The binder covered a helical face of a conjugal transfer protein from Enterobacteriaceae. The surface ran from a charged patch, through a hydrophobic stretch centred on a tyrosine, to a largely polar region.

The target sequence, possibly one domain of the protein, was: MKRIIYCVMFFLSLFQSISFANTKEFDDGIKLVCNNTGGERDKVCSQYIKNLISTAIDQGKISYLCDEWSKKGHDVTKEQRCIDAKEFELYFNKK

The starting design, a 70-residue helical minibinder, was: SLLELFAREAIAMYRLARNGSASPETAARFEETFRLVIREYRDADDLDPEERRYFREFVRAYREFRRLRQ

Co-folded model of the target and the binder:
Amino acid sequence: MKRIIYCVMFFLSLFQSISFANTKEFDDGIKLVCNNTGGERDKVCSQYIKNLISTAIDQGKISYLCDEWSKKGHDVTKEQRCIDAKEFELYFNKK
Amino acid sequence: SLLELFAREAIAMYRLARNGSASPETAARFEETFRLVIREYRDADDLDPEERRYFREFVRAYREFRRLRQ
């Protein structure tokens, strides 16, 4: 019995160290930035930041698609969504 | 201030939506978050004048965003 319990506890600690560490650090960082009142305003702040990140991901996908269209000979310089996505990408990559 | 962030990013999101450059899912998620911000701050009595200005700018951006979606 004791050896089985130790194996289970060790195995669970391995799972904790393997899974979701990348998103946990992001979530903890958002909560830290949004830790003001501990109330509804903190939740609104967190939701807002997550939606900004979702927007950035969406623009990154559009930028990738526009790059692929350009390789195929499409003139993406007149496509507003490609212009906007590239502007967004340059903004976030600017040092 | 947090309300400056809300106002600036609301204007950015309105611009993306106006240009057709946001997915429908992203636009819907942002609208939900707009409504949460308005509900939380509409009757707040602890905002300084700068924060009240940013909240008014946020509300203006939201109204323009809503007009696009109708």
């Amino acid at each position: 019995m004791k050896r089985i319990i130790y194996c289970v506890m060790f195995f669970l600690s391995l799972f904790q160290s393997i899974s979701f560490a990348n998103t946990k650090e992001f979530d903890d960082g958002i909560k830290l930035v949004c830790n003001n009142t501990g109330g509804e305003r903190d939740k609104v702040c967190s939701q807002y930041i997550k939606n900004l990140i979702s927007t950035a991901i969406d623009q990154g996908k559009i930028s990738y698609l526009c790059d692929e269209w350009s390789k195929k000979g499409h003139d993406v310089t007149k496509e507003q969504r490609c212009i906007d996505a590239k502007e967004f990408e340059l903004y976030f990559n600017k040092k | 201030s947090l309300l400056e962030l809300f106002a600036r990013e609301a204007i950015a999101m309105y611009r993306l939506a106006r240009n057709g450059s946001a997915s429908p899912e992203t636009a819907a998620r942002f609208e939900e978050t707009f409504r949460l911000v308005i509900r939380e701050y509409r009757d707040a009595d602890d905002l300084d004048p700068e924060e009240r200005r940013y909240f008014r700018e946020f509300v203006r951006a939201y109204r323009e965003f809503r007009r696009l979606r109708q």

All structures and binding outcomes here came from computation, and none was measured. The binder met the target through its first two helices and the loops after them. A script chose the mutations, always in the binder, and each design was built on and compared with the best design so far, initially the starting one.

The first design was L16M+N19Q+R29Y. Leu16 had packed on target Asp84 and Phe88, Asn19 had hydrogen-bonded to target Asp84, and Arg29 to target Asn51 and Ser54. The combination was predicted to weaken binding. No reliable pose emerged, so the new contacts were unknown, though a stiff tyrosine ring may have suited that polar site less than a flexible arginine.

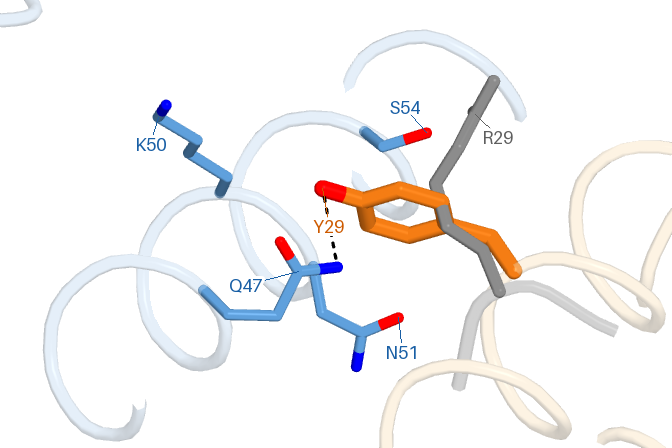
R29Y is shown near target Gln47, Lys50, Asn51 and Ser54, with the old side chain gray, the new one orange and target residues blue. Here and below, any dashes link polar atoms that lie close in one sampled model; the discussion ignores those that don't recur across predictions.

In F6M+N19H+V37F, the replaced Phe6 had rested on target Cys45 and Tyr48, Asn19 on target Gln80 and Asp84, and Val37 on target Val44 and Tyr48. Predicted affinity was lower, and the binder's placement was uncertain. A phenylalanine at 37 could have crowded a spot that valine already filled.

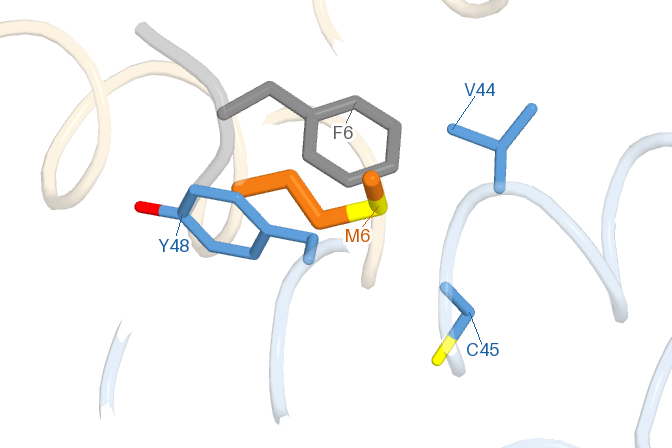
F6M is shown beside target Val44, Cys45 and Tyr48.

L5W+T26N+Y41Q altered Leu5, which had grazed target Tyr48 and Leu52, Thr26, which had packed on target Thr55, and Tyr41, which had lain against target Arg41. This design was predicted to bind much worse and had no dependable pose. Aromatic rings pack well against arginine, so losing the ring at 41 was one plausible cost.

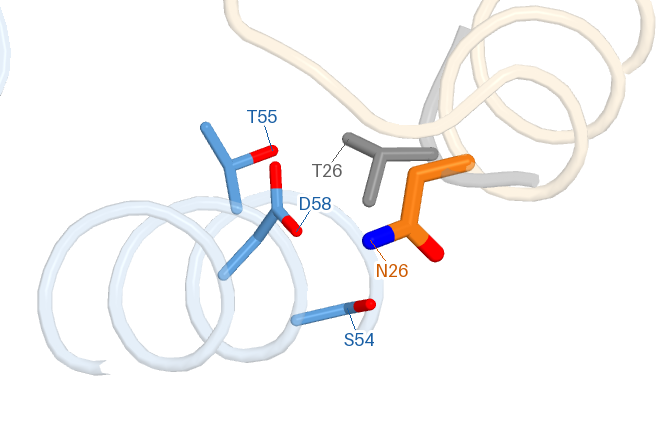
T26N, laid onto the earlier design's pose, is shown with target Ser54, Thr55 and Asp58.

Next came M13S+R15Y+E40D. Met13 had packed on target Thr55, Arg15 had no consistent partner, and binder Glu40 had formed a salt bridge with target Arg41. Together they were predicted to impair binding severely. The model could not place the binder confidently, but serine and aspartate both shortened side chains that had reached the target.

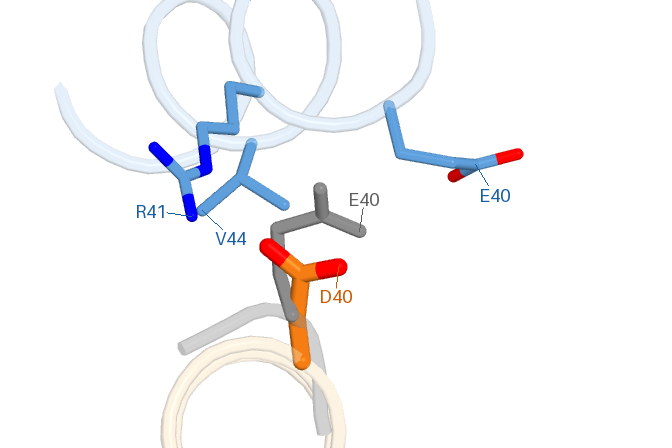
E40D is shown with target Glu40, Arg41 and Val44.

N19V+T33H replaced two hydrogen-bonding residues: Asn19, paired with target Asp84, and Thr33, paired with target Asn51 and packed on target Gln47 and Tyr48. It was predicted to diminish binding. With the pose unresolved, one could only suspect that histidine was too bulky for threonine's place.

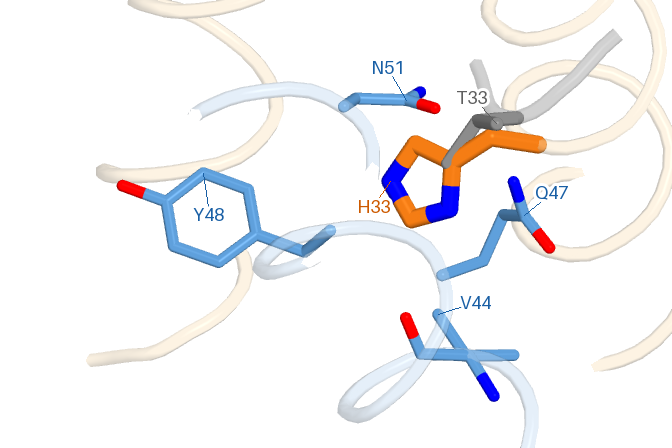
T33H is shown among target Val44, Gln47, Tyr48 and Asn51.

S21V+Y41Q+A44D involved both loops. Ser21 had hydrogen-bonded to target Asp84 and, through the backbone, to target Gln59, while Tyr41 had packed on target Arg41 and Ala44 had brushed it. Predicted affinity fell, and no convincing complex formed. Valine lacks serine's hydroxyl and may have fitted the loop poorly, and the ring at 41 was again missing.

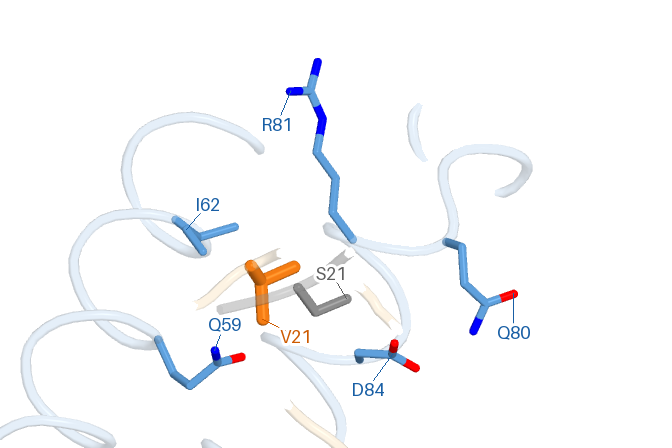
S21V is shown with target Gln59, Ile62, Gln80, Arg81 and Asp84.

S21D+A22L+V37L changed Ser21 by target Asp84, Ala22 at the fringe of target Asp58 and Gln59, and Val37 on target Val44 and Tyr48. The design was predicted to bind worse. Its pose was unreliable, although an aspartate at 21 might have been repelled by target Asp84, and position 37 had once more been enlarged.

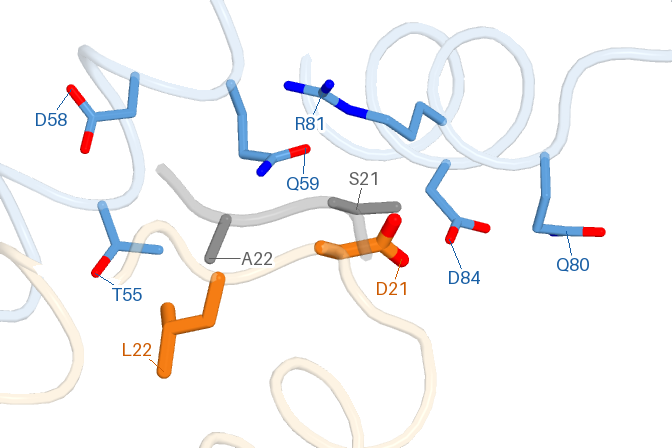
S21D and A22L are shown near target Thr55, Asp58, Gln59, Arg81 and Asp84.

In A22S+L36N+A44L, all the old residues had been marginal contacts: Ala22 with target Asp58 and Gln59, Leu36 with target Val44, and Ala44 with target Arg41. The mutations were predicted to weaken binding and left the pose in doubt. Such light contacts did not explain the loss, though asparagine does favor a helix less than leucine.

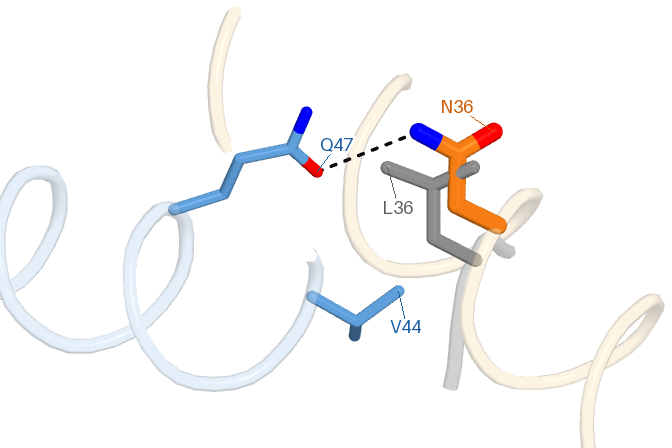
L36N is shown beside target Val44 and Gln47.

F6Y+N19E+Y41W replaced Phe6 on target Cys45 and Tyr48, Asn19 on target Gln80 and Asp84, and Tyr41 on target Arg41. Predicted affinity was essentially unchanged, and the starting design was kept. Tyr6 packed on target Val44 and Tyr48, and Trp41 on target Arg41 and Val44. Glu19 lost the hydrogen bond to target Asp84 and brought a like charge near it. Either that bond mattered little, or the extra packing at 41 offset its loss.

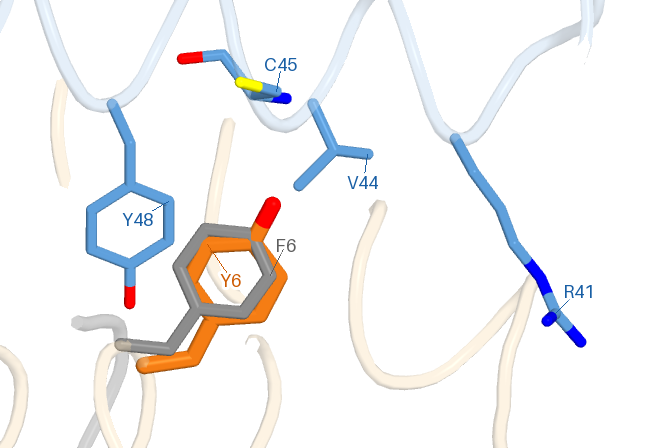
F6Y is shown with target Arg41, Val44, Cys45 and Tyr48.

With L2A+D46E+F58H, the affected contacts were Leu2 on target Cys45, the salt bridge from Asp46 to target Arg41, and a faint touch of Phe58 on target Tyr48. The set was predicted to impair binding, and no trustworthy pose resulted. Alanine may have been too short to cover the cysteine, and histidine may have disturbed the binder's own packing.

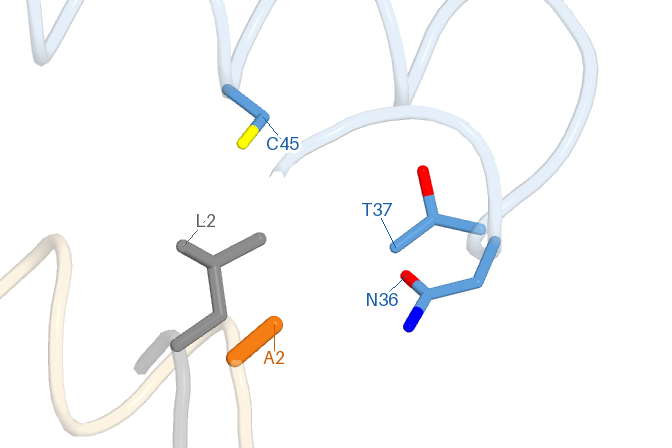
L2A is shown near target Asn36, Thr37 and Cys45.

T33N+E40V replaced Thr33, hydrogen-bonded to target Asn51, and binder Glu40, salt-bridged to target Arg41. It was predicted to bind about as well as the starting design, which stayed in place. Asn33 packed on target Tyr48 and Asn51, and Val40 on target Glu40, Arg41 and Val44. Both polar links had gone, suggesting that snug packing could stand in for them.

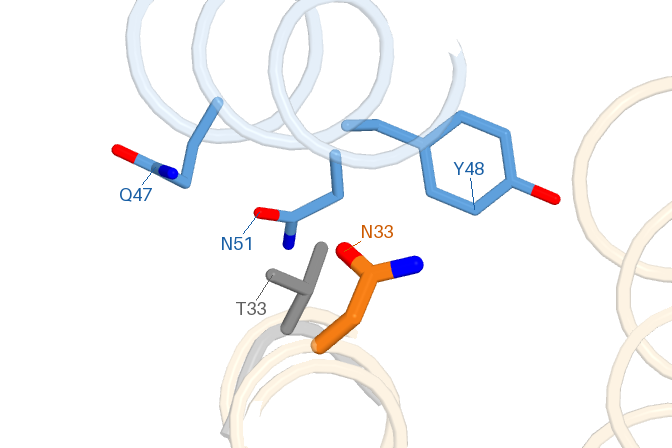
T33N is shown with target Gln47, Tyr48 and Asn51.

L2Q+N19T changed Leu2, which had covered target Cys45, and Asn19, which had bonded to target Asp84. Predicted affinity was lower, with no settled pose. As with the earlier alanine, a loss of hydrophobic cover at position 2 was a possible cause.

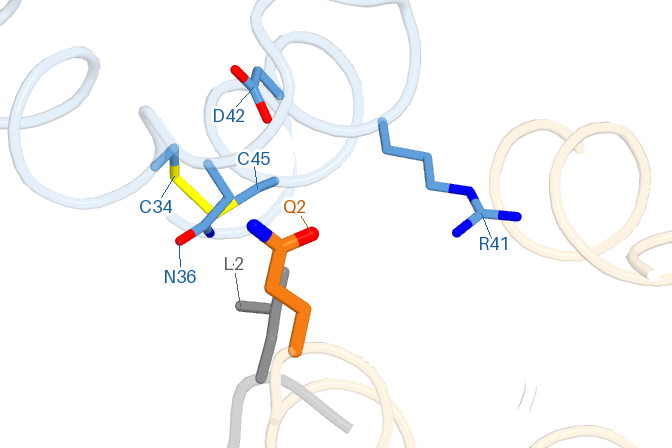
L2Q is shown near target Cys34, Asn36, Arg41, Asp42 and Cys45.

In E9I+L16A+E40Y, Glu9 had lain against target Tyr48 and Leu52, Leu16 against target Asp84 and Phe88, and binder Glu40 against target Arg41. The design was predicted to diminish binding sharply and could not be placed with confidence. Isoleucine left position 9 without a polar tip, alanine removed packing surface, and tyrosine added bulk at 40; any of these might have contributed.

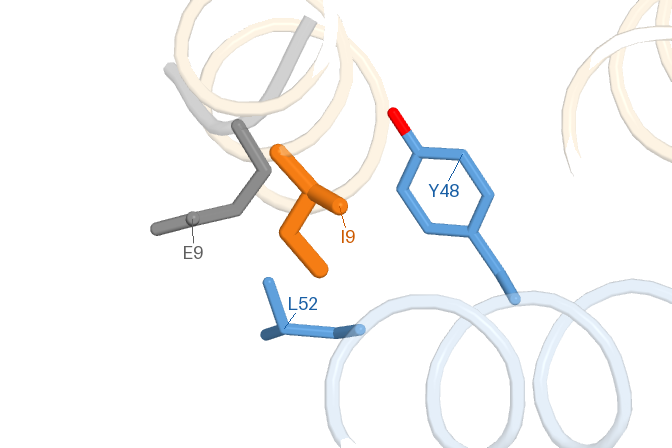
E9I is shown beside target Tyr48 and Leu52.

E9Q+A12L+R29N changed Glu9 on target Tyr48 and Leu52, Ala12, which had no regular contact, and Arg29, bonded to target Asn51 and Ser54. It was predicted to strengthen binding greatly and became the best design so far. Gln9 hydrogen-bonded to target Asn51 and to the backbone of target Tyr48, while Leu12 only skimmed target Phe88. Asn29 bonded to target Ser54 and made a backbone hydrogen bond with target Gln47.

The first helix also resettled, with Leu2 and Phe6 now on target Val44 and Leu5 on target Tyr48. Unlike charged glutamate, glutamine can donate a hydrogen bond to a backbone carbonyl, which offered a likely reason, although no design tested E9Q alone.

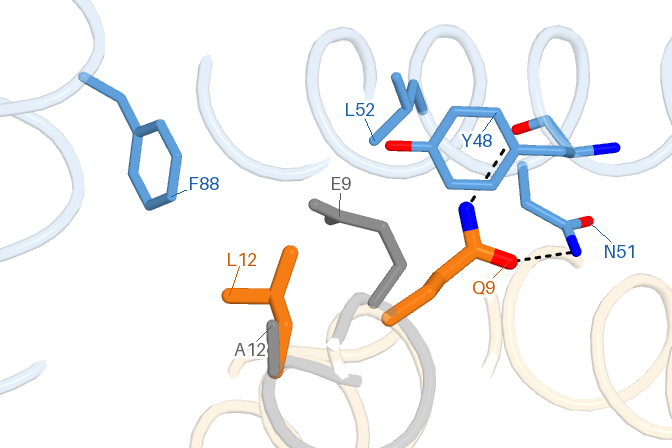
E9Q and A12L are shown with target Tyr48, Asn51, Leu52 and Phe88, with the old binder laid onto the new pose.

On this new background, F6L+V37A replaced Phe6, packed on target Val44 and Tyr48, and Val37, by now only just touching target Val44. The pair was predicted to improve binding and was carried forward as the best design so far. Leu6 and Ala37 kept the same partners, while binder Glu40 lost its salt bridge and sat near the like-charged target Glu40. The contacts did not explain the gain. Smaller side chains may have let the helices seat more comfortably, consistent with the poorer predictions for designs that enlarged position 37.

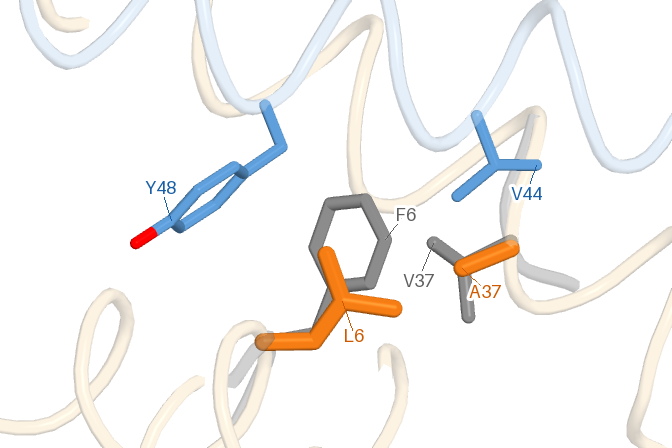
F6L and V37A are shown beside target Val44 and Tyr48.

L5M+L12T+F30Y changed Leu5 on target Tyr48, Leu12 at the edge of target Phe88, and Phe30, which had a backbone hydrogen bond with target Asn51. This design was predicted to bind worse and was dropped. Met5 still packed on target Tyr48, but Thr12 had no lasting contact and Tyr30 only brushed target Asn51. The lost hydrogen bond, or threonine's weaker liking for a helix, may have been responsible.

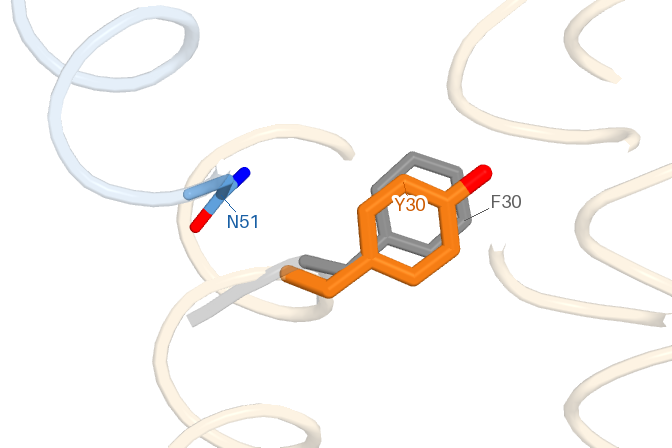
F30Y is shown beside target Asn51.

In M13L+A37D+E40D, Met13 had lightly touched target Asn51 and Thr55, Ala37 had grazed target Val44, and binder Glu40 had packed on target Glu40, Arg41 and Val44. Predicted affinity was far lower. Leu13 and Asp40 made no stable contacts, and Asp37 pressed on target Val44. Leu6 came off target Val44 and Tyr48, and Leu2 off target Cys45. A charge against the valine, which is costly to strip of water, may have unseated the hydrophobic patch.

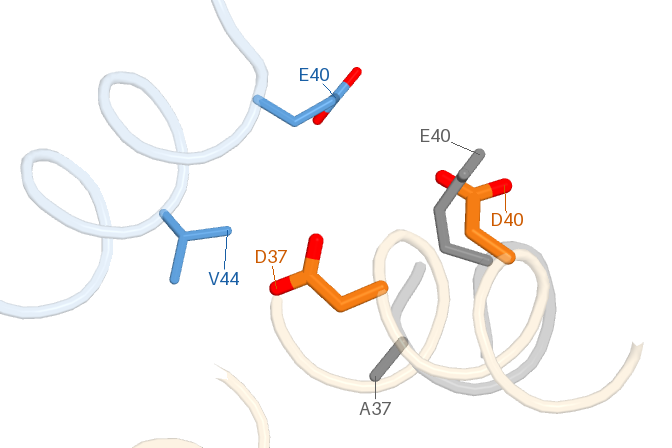
E40D and A37D are shown with target Glu40 and Val44, with the old binder laid onto the new pose.

I38V+Y41F changed Ile38, which had no persistent target contact, and Tyr41, packed on target Arg41. It was predicted to leave binding much the same and was not adopted. Val38 stayed clear of the target, Phe41 kept the packing, and binder Glu40 regained its salt bridge. The ring at 41 therefore seemed to matter more than its hydroxyl.

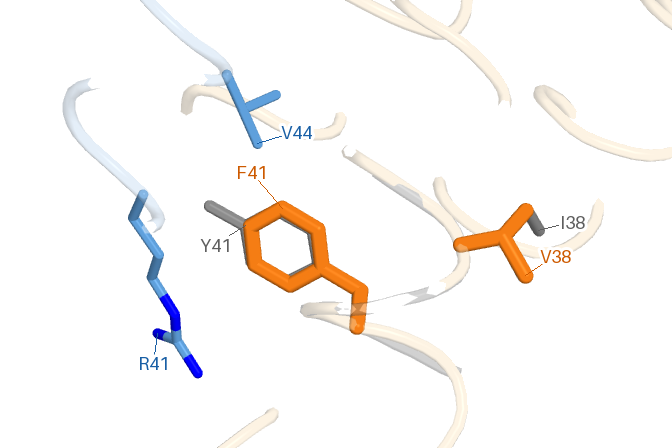
Y41F and I38V are shown near target Arg41 and Val44.

The best design overall carried F6L+E9Q+A12L+R29N+V37A. It had a confidently modelled interface and was predicted to bind far better than the start.

Its sequence was: SLLELLARQAILMYRLARNGSASPETAANFEETFRLAIREYRDADDLDPEERRYFREFVRAYREFRRLRQ

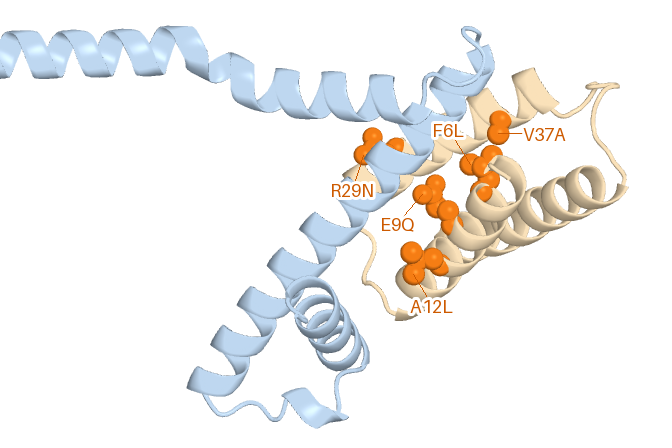
The whole final complex is shown with the target pale blue, the binder pale orange and side chains that differ from the start as orange spheres.

Since mutations always came in groups, the preferences at single positions remained inferences. Over target Val44, Cys45 and Tyr48, the predictions favored leucines at binder positions 2, 5 and 6, with a small, uncharged residue at 37. Along target Gln47, Tyr48, Asn51 and Ser54, they favored neutral hydrogen-bonding side chains, notably Gln9 and Asn29, supported by Thr26 and Thr33. Ser21, Ser23 and Asn19 supplied hydrogen bonds to target Gln59, Asp58 and Asp84, respectively.

At the charged end, the predictions favored an aromatic ring at binder position 41 against target Arg41, with tyrosine, phenylalanine and tryptophan all tolerated. Binder Asp46 paired with that arginine and binder Arg39 with target Glu40, while position 40 accepted glutamate or valine and seemed not to need its salt bridge. The changes to avoid, judging by the designs with lower predicted affinity, were bulk or charge at 37, aspartate or tyrosine at 40, glutamine at 41, and replacement of Leu2, Met13 or Ser21.